Reading the interface of a minibinder against a DUF3658 protein

The target, a DUF3658 domain-containing protein from Pseudomonadota, or possibly one domain of it: MDEDELPDPDPTPEQMRAFQALSPADIAEMDRRLLSHASTRFRKVAYVVGMSMMEKDDRFKGIFDIFFARRVAELVKAGRLESQGDLRRMRYSEVRLPEK

The starting binder, 84 residues long: SWRLNPNYDKDKLRAAVNEAARRLREEYPGYPQAELDSITPKNADFDFDQVEVNGVPTLEITVEAELGSDVVESKTQVPISELQ

Here is the predicted structure of the unmutated complex.
């Protein structure tokens, strides 16, 4: 019960090192994948993250879901996604592409 | 704490998600076939939770879909050992 009320856990130092080794092109590809799985209807952040991680390549091997979730928050901050719910909790937040 | 580990076998994970969607369709057989056929990983919503079932580390996949005016869900549990 109490676990469902807490933010998603922060990355460990080892997980952070893997993410920090990514290039700017890798970050752009993470964002592209996340946007490609969103639509104009609200979808769970966990869904968009999961679909991005399940793409058929090894580009983001070792990159945990929290990093994709953090990119979602950046995309919302940038106005490229709209959100509802608590973005610190990917099972309890949703995003959609902005309507025209 | 981590719901989706990047080191899981992606083919096995995709198969598990497909199976979860299939189980949802079986749990709600009284709907028009066209609506049931629209329940796919692409068109449904889902999430993941890591749980312990009888001492076994397990991935719980929740699939949620709309069938007519209803919102339905199903949970499928897969031992994490099967995803490696």
């Amino acid at each position: 019960m109490d676990e469902d009320e807490l933010p998603d856990p922060d990355p460990t130092p080892e997980q952070m090192r893997a993410f920090q080794a990514l290039s700017p092109a890798d970050i752009a590809e993470m964002d592209r994948r996340l946007l490609s799985h969103a639509s104009t209807r609200f979808r769970k952040v966990a869904y968009v993250v999961g679909m991005s991680m399940m793409e058929k390549d090894d580009r983001f091997k070792g990159i945990f879901d929290i990093f994709f979730a953090r990119r979602v928050a950046e995309l919302v901050k940038a106005g490229r996604l709209e959100s509802q719910g608590d973005l610190r909790r990917m099972r309890y937040s949703e995003v959609r592409l902005p309507e025209k | 704490s981590w719901r989706l580990n990047p080191n899981y076998d992606k083919d096995k994970l995709r198969a598990a998600v497909n199976e979860a969607a299939r189980r949802l369709r079986e749990e709600y057989p009284g709907y028009p076939q066209a609506e049931l056929d629209s329940i796919t990983p692409k068109n449904a919503d889902f999430d993941f939770d890591q749980v312990e079932v009888n001492g076994v580390p397990t991935l719980e996949i929740t699939v949620e879909a709309e069938l007519g005016s209803d919102v339905v869900e199903s949970k499928t549990q897969v031992p994490i050992s099967e995803l490696q």

The site centred on a target helix bearing Tyr47, Met51, Met53 and Met54, flanked by basic Arg43, Lys44 and Arg91 and by a stretch containing Phe64 and Asp65. The binder met it with its N-terminal loop, its first helix, and a loop leading into its first strand. Every structure and outcome here came from prediction, and no binding was measured.

The P6Y/L13E variant, set against the starting design, was a far weaker predicted binder. Loop residue Pro6 had nestled against target Met53, Gly62, Ile63 and Phe64, and helical Leu13 against target Met54. No reliable pose emerged. A bulky ring and a charge could each have disturbed these nonpolar contacts.

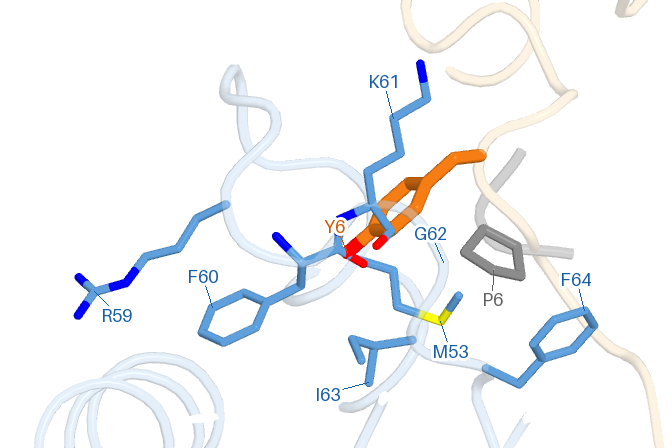
P6Y laid onto the earlier pose near target Met53 and Phe64, with the old side chain gray, the new one orange and target residues blue. The close-ups each come from a single predicted structure, whose polar contacts are dashed; the text follows the consensus of the predictions, so the two can differ.

Grafting W2R/L13I/F46I onto the starting design greatly loosened its modelled grip. Trp2 had rested on target Pro11, Gln15, Phe64 and Ile66, Leu13 on target Met54, and Phe46 on target Tyr47. The complex could not be placed confidently, perhaps because two aromatic surfaces were removed together.

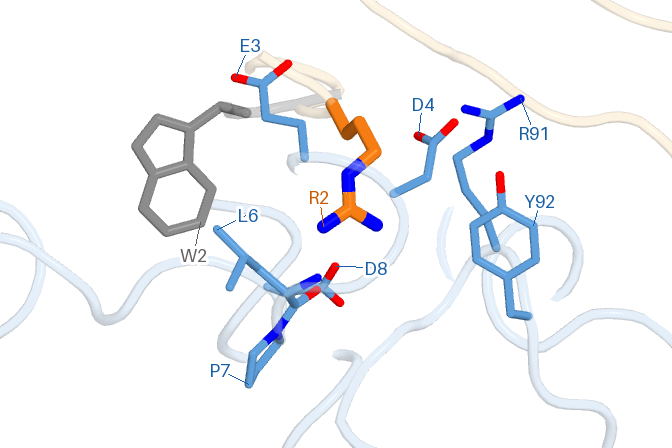
W2R laid onto the earlier pose near target Asp4, Asp8 and Arg91.

D49R probably made little difference to predicted binding. On the first strand, Asp49 had formed a salt bridge with target Arg91. Arg49 paired with target Asp4 instead, while lying against the like-charged Arg91. The trade appeared roughly even and was not kept.

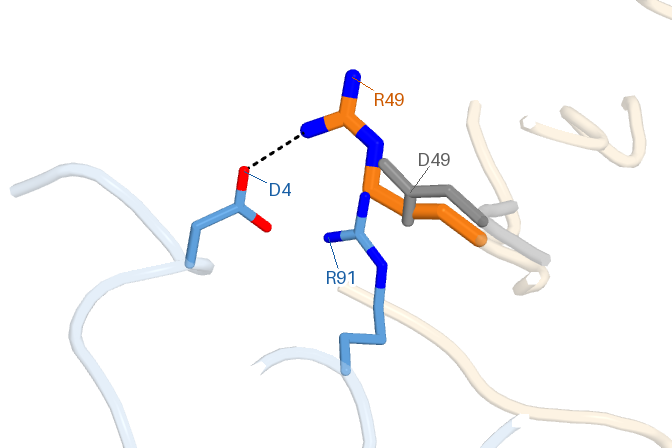
D49R with target Asp4 and Arg91.

With P41M, the binder outperformed the starting design in the model. Pro41, in the loop before the strand, had offered a backbone hydrogen bond to target Tyr47. Met41 kept it and also reached target Met51 and Met54. Its flexible, nonpolar side chain plausibly buried more of that greasy surface. This variant became the current lead.

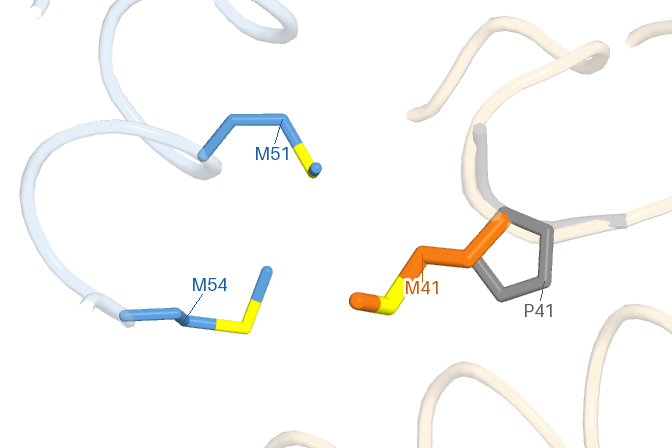
P41M with target Met51 and Met54.

Following R3F/D45E/F48Q, the complex showed impaired predicted binding. Binder positions 3 and 48 only grazed the target before and after, and Glu45 preserved the bonds of Asp45 to target Arg43 and Lys44. The contacts did not explain the decline.

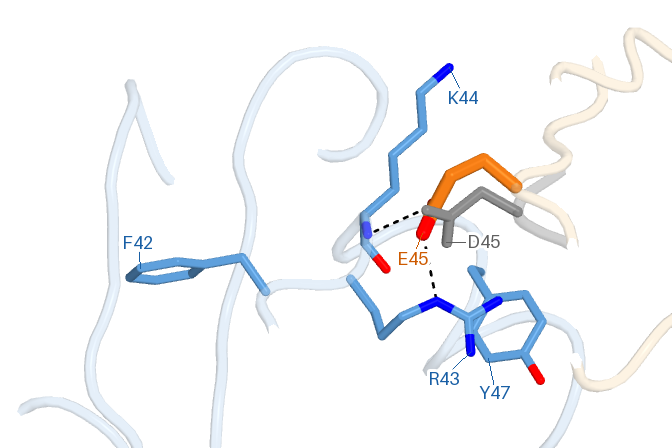
D45E with target Arg43 and Lys44.

The K10W/A44E/E64W variant was computed to be a much weaker binder than the current lead. From the first helix, Lys10 had hydrogen-bonded to the backbone of target Met53, Glu55 and Asp57, whereas Trp10 kept only the Met53 bond. Glu44 retained its backbone bond to target Arg43, and Trp64 leaned on target Lys44, but the binder's salt bridges to those two residues disappeared. Either set of polar losses could have mattered.

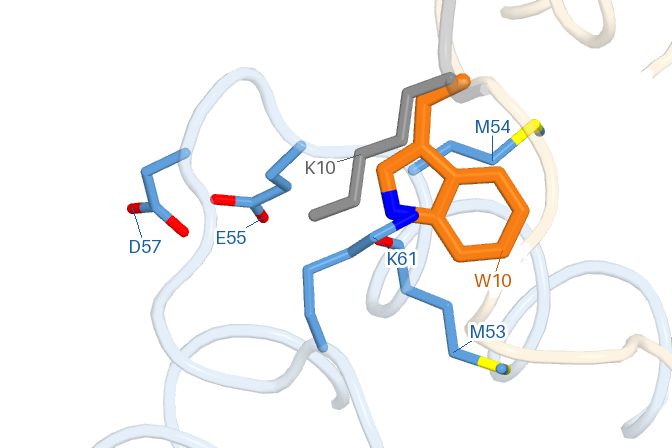
K10W with target Met53, Met54, Glu55 and Asp57.

Adding K42R/D49R improved the predicted grip, and both substitutions were carried forward. Arg42 made the same backbone bonds to target Arg43 and Tyr47 as Lys42. Arg49 gave up the salt bridge to target Arg91 but removed an acid that now lay near target Asp4. That relief may have helped, although D49R alone had been neutral in the starting design, so the cause remained unclear.

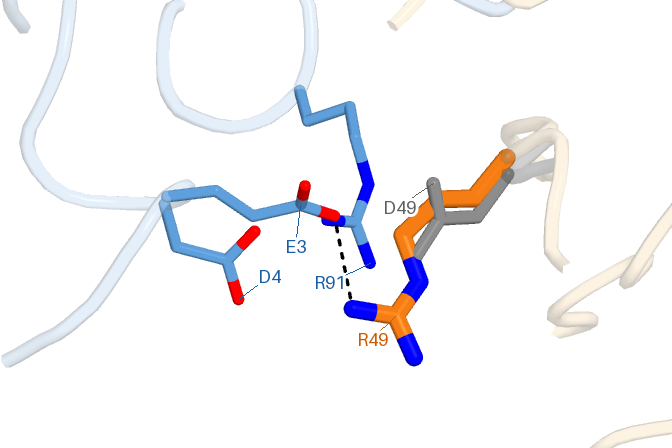
D49R with target Glu3, Asp4 and Arg91.

K10R/D45A/F48Q probably impaired binding severely, and the model found no dependable pose. Alanine could not replace the salt bridge from Asp45 to target Arg43, and arginine may have fitted poorly among the target backbone groups that held Lys10. The barely engaged Phe48 changed too, so the blame could not be apportioned.

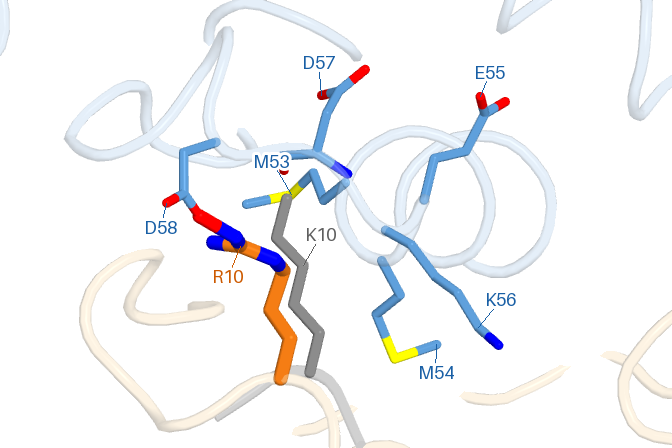
K10R with target Met53, Glu55 and Asp57.

With R3D/F48L/R49I, the binder fell far below the current lead in the prediction, and its placement became uncertain. Arg3 had brushed target Asp65, Phe48 had skimmed target Gly50 and Arg91, and Arg49 had lain along that same Arg91. Removing two positive charges and adding a negative one near the target's acids may have been unfavorable.

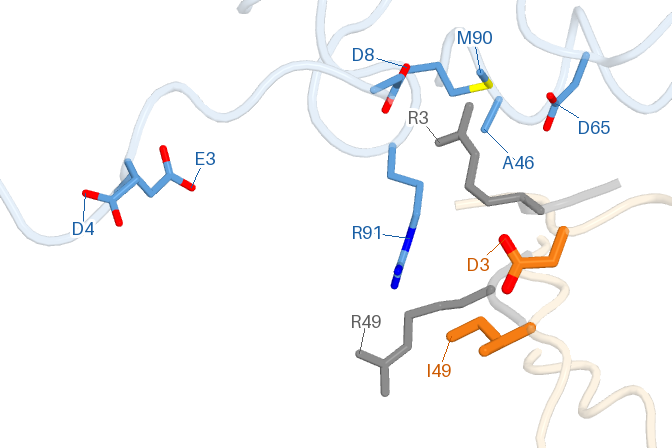
R3D and R49I with target Asp4, Asp8, Asp65 and Arg91.

Following R42Y/D45E, modelled binding deteriorated sharply. Tyr42 kept the backbone bonds and added contact with target Met51, while Glu45 still paired with target Arg43. However, binder Phe46 lost a backbone hydrogen bond to target Tyr47, and Lys10 lost its bond to target Glu55. The strand may have shifted subtly.

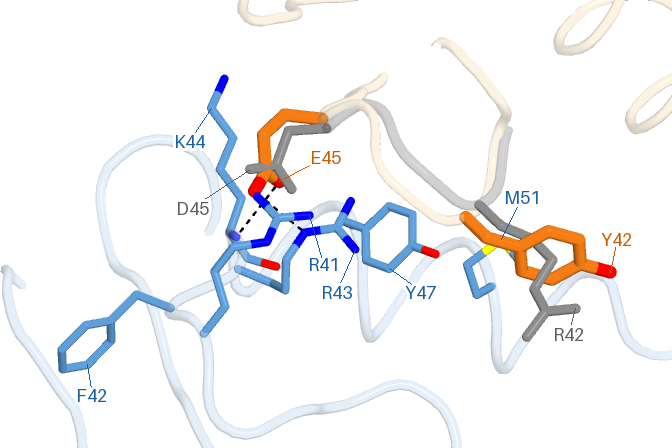
D45E and R42Y with target Arg43, Lys44, Tyr47 and Met51.

The R14P/D45F variant was a far weaker binder in the model, with no trustworthy pose. Arg14 had bonded to the backbone of target Met54 and touched Lys56. Proline could have distorted the binder's helix, while phenylalanine could not pair with target Arg43 as Asp45 had.

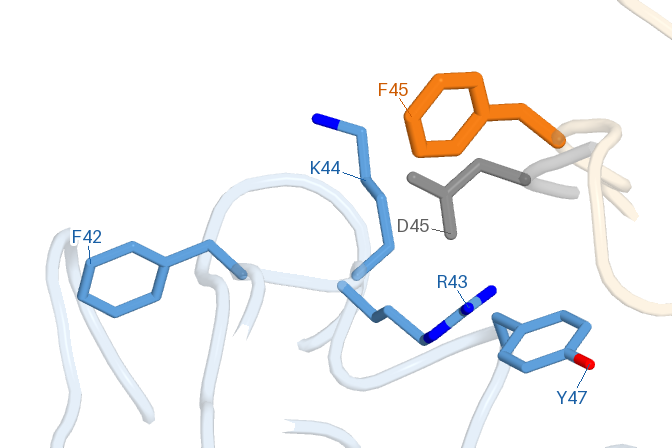
D45F with target Arg43 and Lys44.

Introducing P6Q/L13W greatly loosened the predicted grip and left the pose unresolved. Glutamine put a flexible polar group where Pro6 had fitted between target Met53 and Phe64, and tryptophan may have been too large for the place of Leu13 beside target Met54.

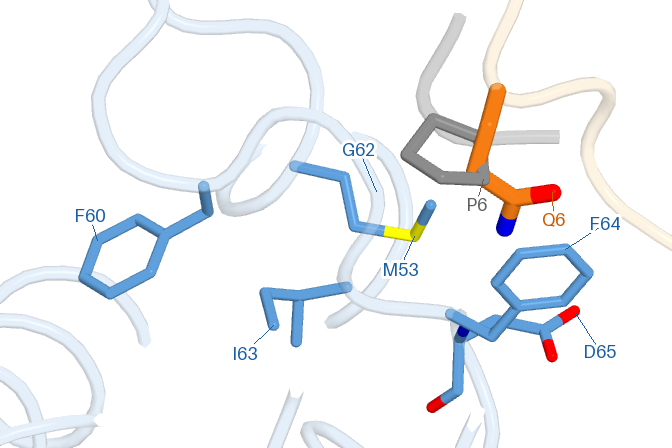
P6Q with target Met53, Gly62, Ile63 and Phe64.

S1I/L4R/M41F was expected to impair binding heavily, and no convincing complex formed. Ser1 had hardly met the target, but Leu4 had covered target Met53 and Asp65, and Met41 had covered target Met51 and Met54. A charge at position 4 or a rigid ring at 41 could have spoiled that fit.

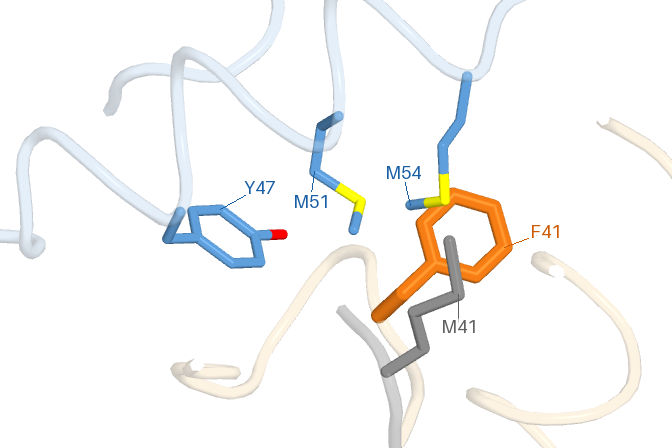
M41F with target Tyr47, Met51 and Met54.

With D47E/F48Y, the binder underperformed the current lead in the prediction. Like Asp47, Glu47 bridged target Lys44 and Arg91, and Tyr48 made only glancing contacts. Binder Lys10 lost its bond to target Met53, but little changed locally to explain the result.

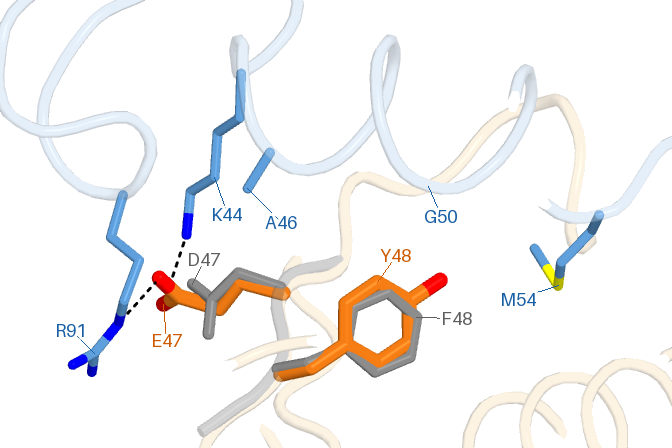
D47E and F48Y with target Lys44, Gly50, Met54 and Arg91.

Following W2F/R3M/N18E, the complex showed improved predicted binding, and this variant became the current lead. Trp2 and Arg3 had by then been only loosely engaged. Phe2 settled on target Phe64, while Met3 lay against target Ala46 and Met90 and made a backbone bond to Asp65. Binder Phe48 gained a backbone bond to target Arg91. Position 18, in the helix, had no steady contact either way. Better seating of the N-terminal loop was a plausible cause, though no substitution was tested alone.

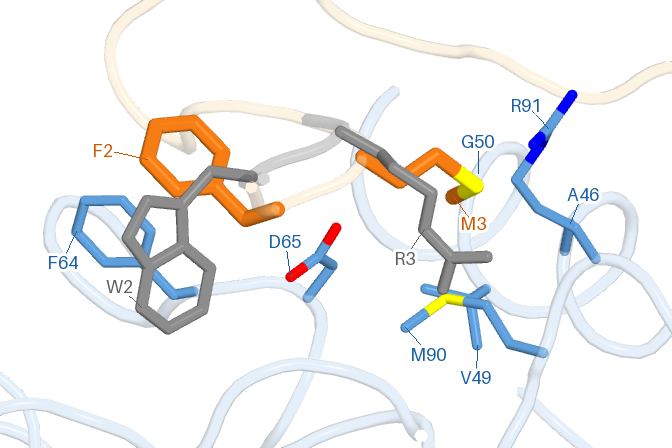
W2F and R3M with target Ala46, Phe64, Asp65 and Met90.

The L13Y variant was a weaker predicted binder than the current lead. Tyr13 touched target Met54 just as Leu13 had, but nearby binder Lys10 lost its bond to the backbone of target Met53. The larger ring may have nudged the helix.

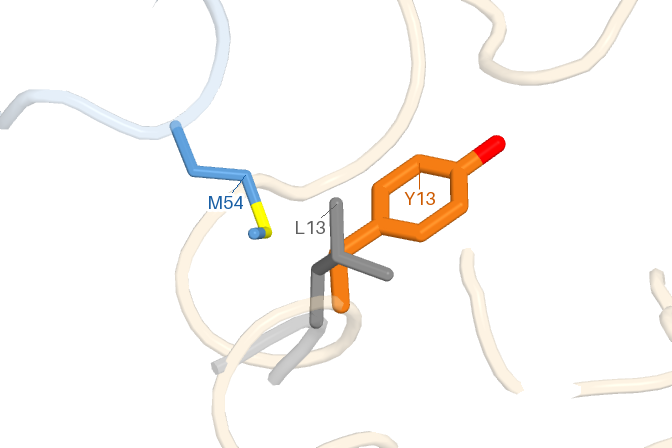
L13Y with target Met54.

Grafting F2W/D45E onto the current lead loosened its computed grip. Phe2 had rested on target Phe64, whereas Trp2 lay on target Pro9. Glu45 kept the salt bridge to target Arg43 but no longer lay against Lys44. Either change could have been responsible.

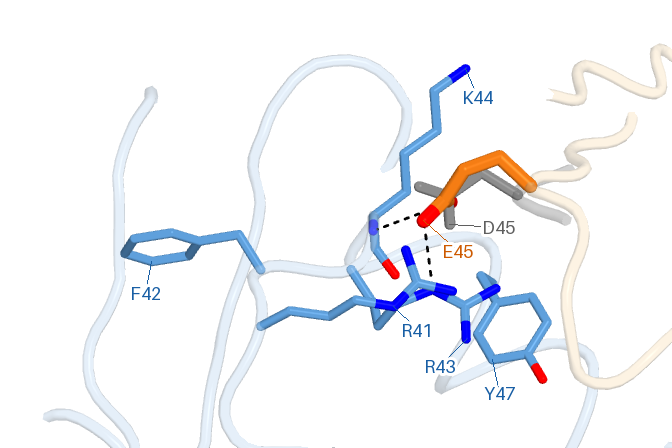
D45E with target Arg43 and Lys44.

N7W/F48Q/E64K probably impaired binding by a wide margin. Trp7 covered target Lys61 and Gly62 more fully than Asn7 had, but Gln48 lacked the backbone bond that Phe48 made to target Arg91, and Lys64 lost a faint contact with target Lys44. Binder Met3 and Met41 also left target Met90 and Met54 respectively, suggesting a broader loosening.

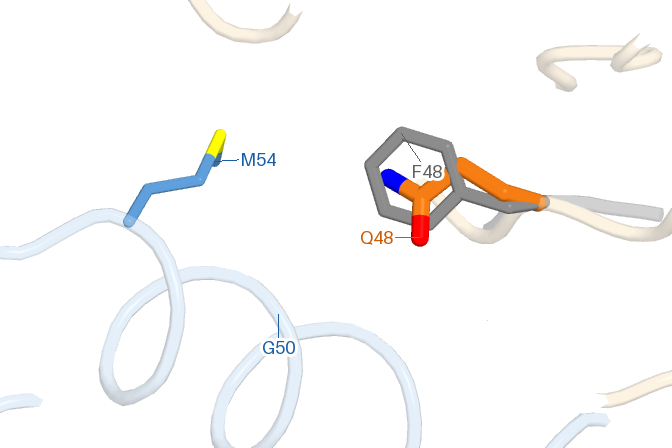
F48Q with target Gly50 and Met54.

With L4S/L13A/A44S, the binder fell far short of the current lead in the model and had no credible pose. Ala44 had bonded to target Arg43 through its backbone, which serine could in principle also do. Shortening Leu4 and Leu13 may have uncovered target Met53 and Met54.

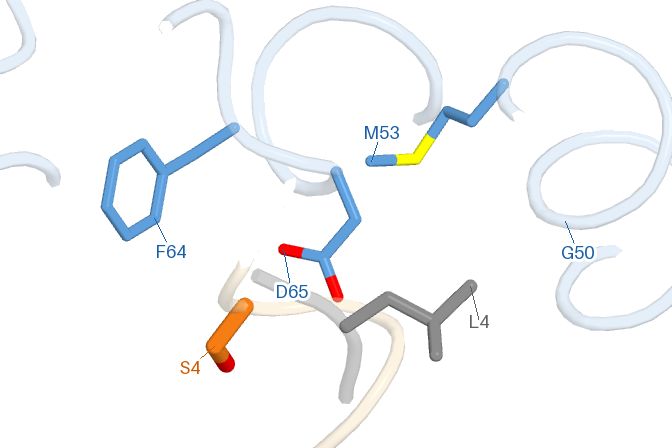
L4S with target Gly50, Met53, Phe64 and Asp65.

The best design overall carried W2F/R3M/N18E/P41M/K42R/D49R. It had a confidently modelled interface and was predicted to bind far better than the start.

Its sequence was: SFMLNPNYDKDKLRAAVEEAARRLREEYPGYPQAELDSITMRNADFDFRQVEVNGVPTLEITVEAELGSDVVESKTQVPISELQ

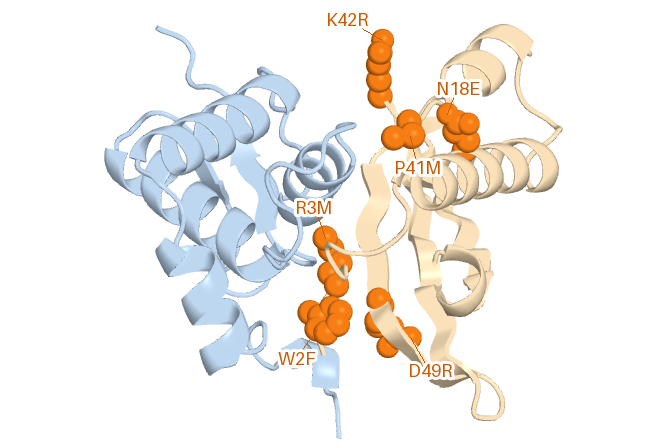
The final complex, with the target pale blue, the binder pale orange and side chains that differ from the start as orange spheres.

The predictions favored nonpolar cover for the target's methionines, supplied by binder Leu4, Pro6, Leu13, Val17, Met41 and Phe46. The clearest evidence came from single substitutions: methionine was preferred to proline at 41, and leucine to tyrosine at 13. The N-terminal loop did best with Phe2 on target Phe64 and Met3 against target Ala46 and Met90.

Around that patch, the predictions favored Lys10 for bonding to the target's backbone, binder residues 41 to 44 held by backbone hydrogen bonds, and short acids at 45 and 47 facing target Arg43, Lys44 and Arg91. Position 49 tolerated either charge. They disfavored variants that shrank, enlarged or charged the leucines, replaced Pro6, Lys10 or Phe48, or altered the two aspartates, even to glutamate. Most of those substitutions came in groups, so each was a caution rather than an isolated effect.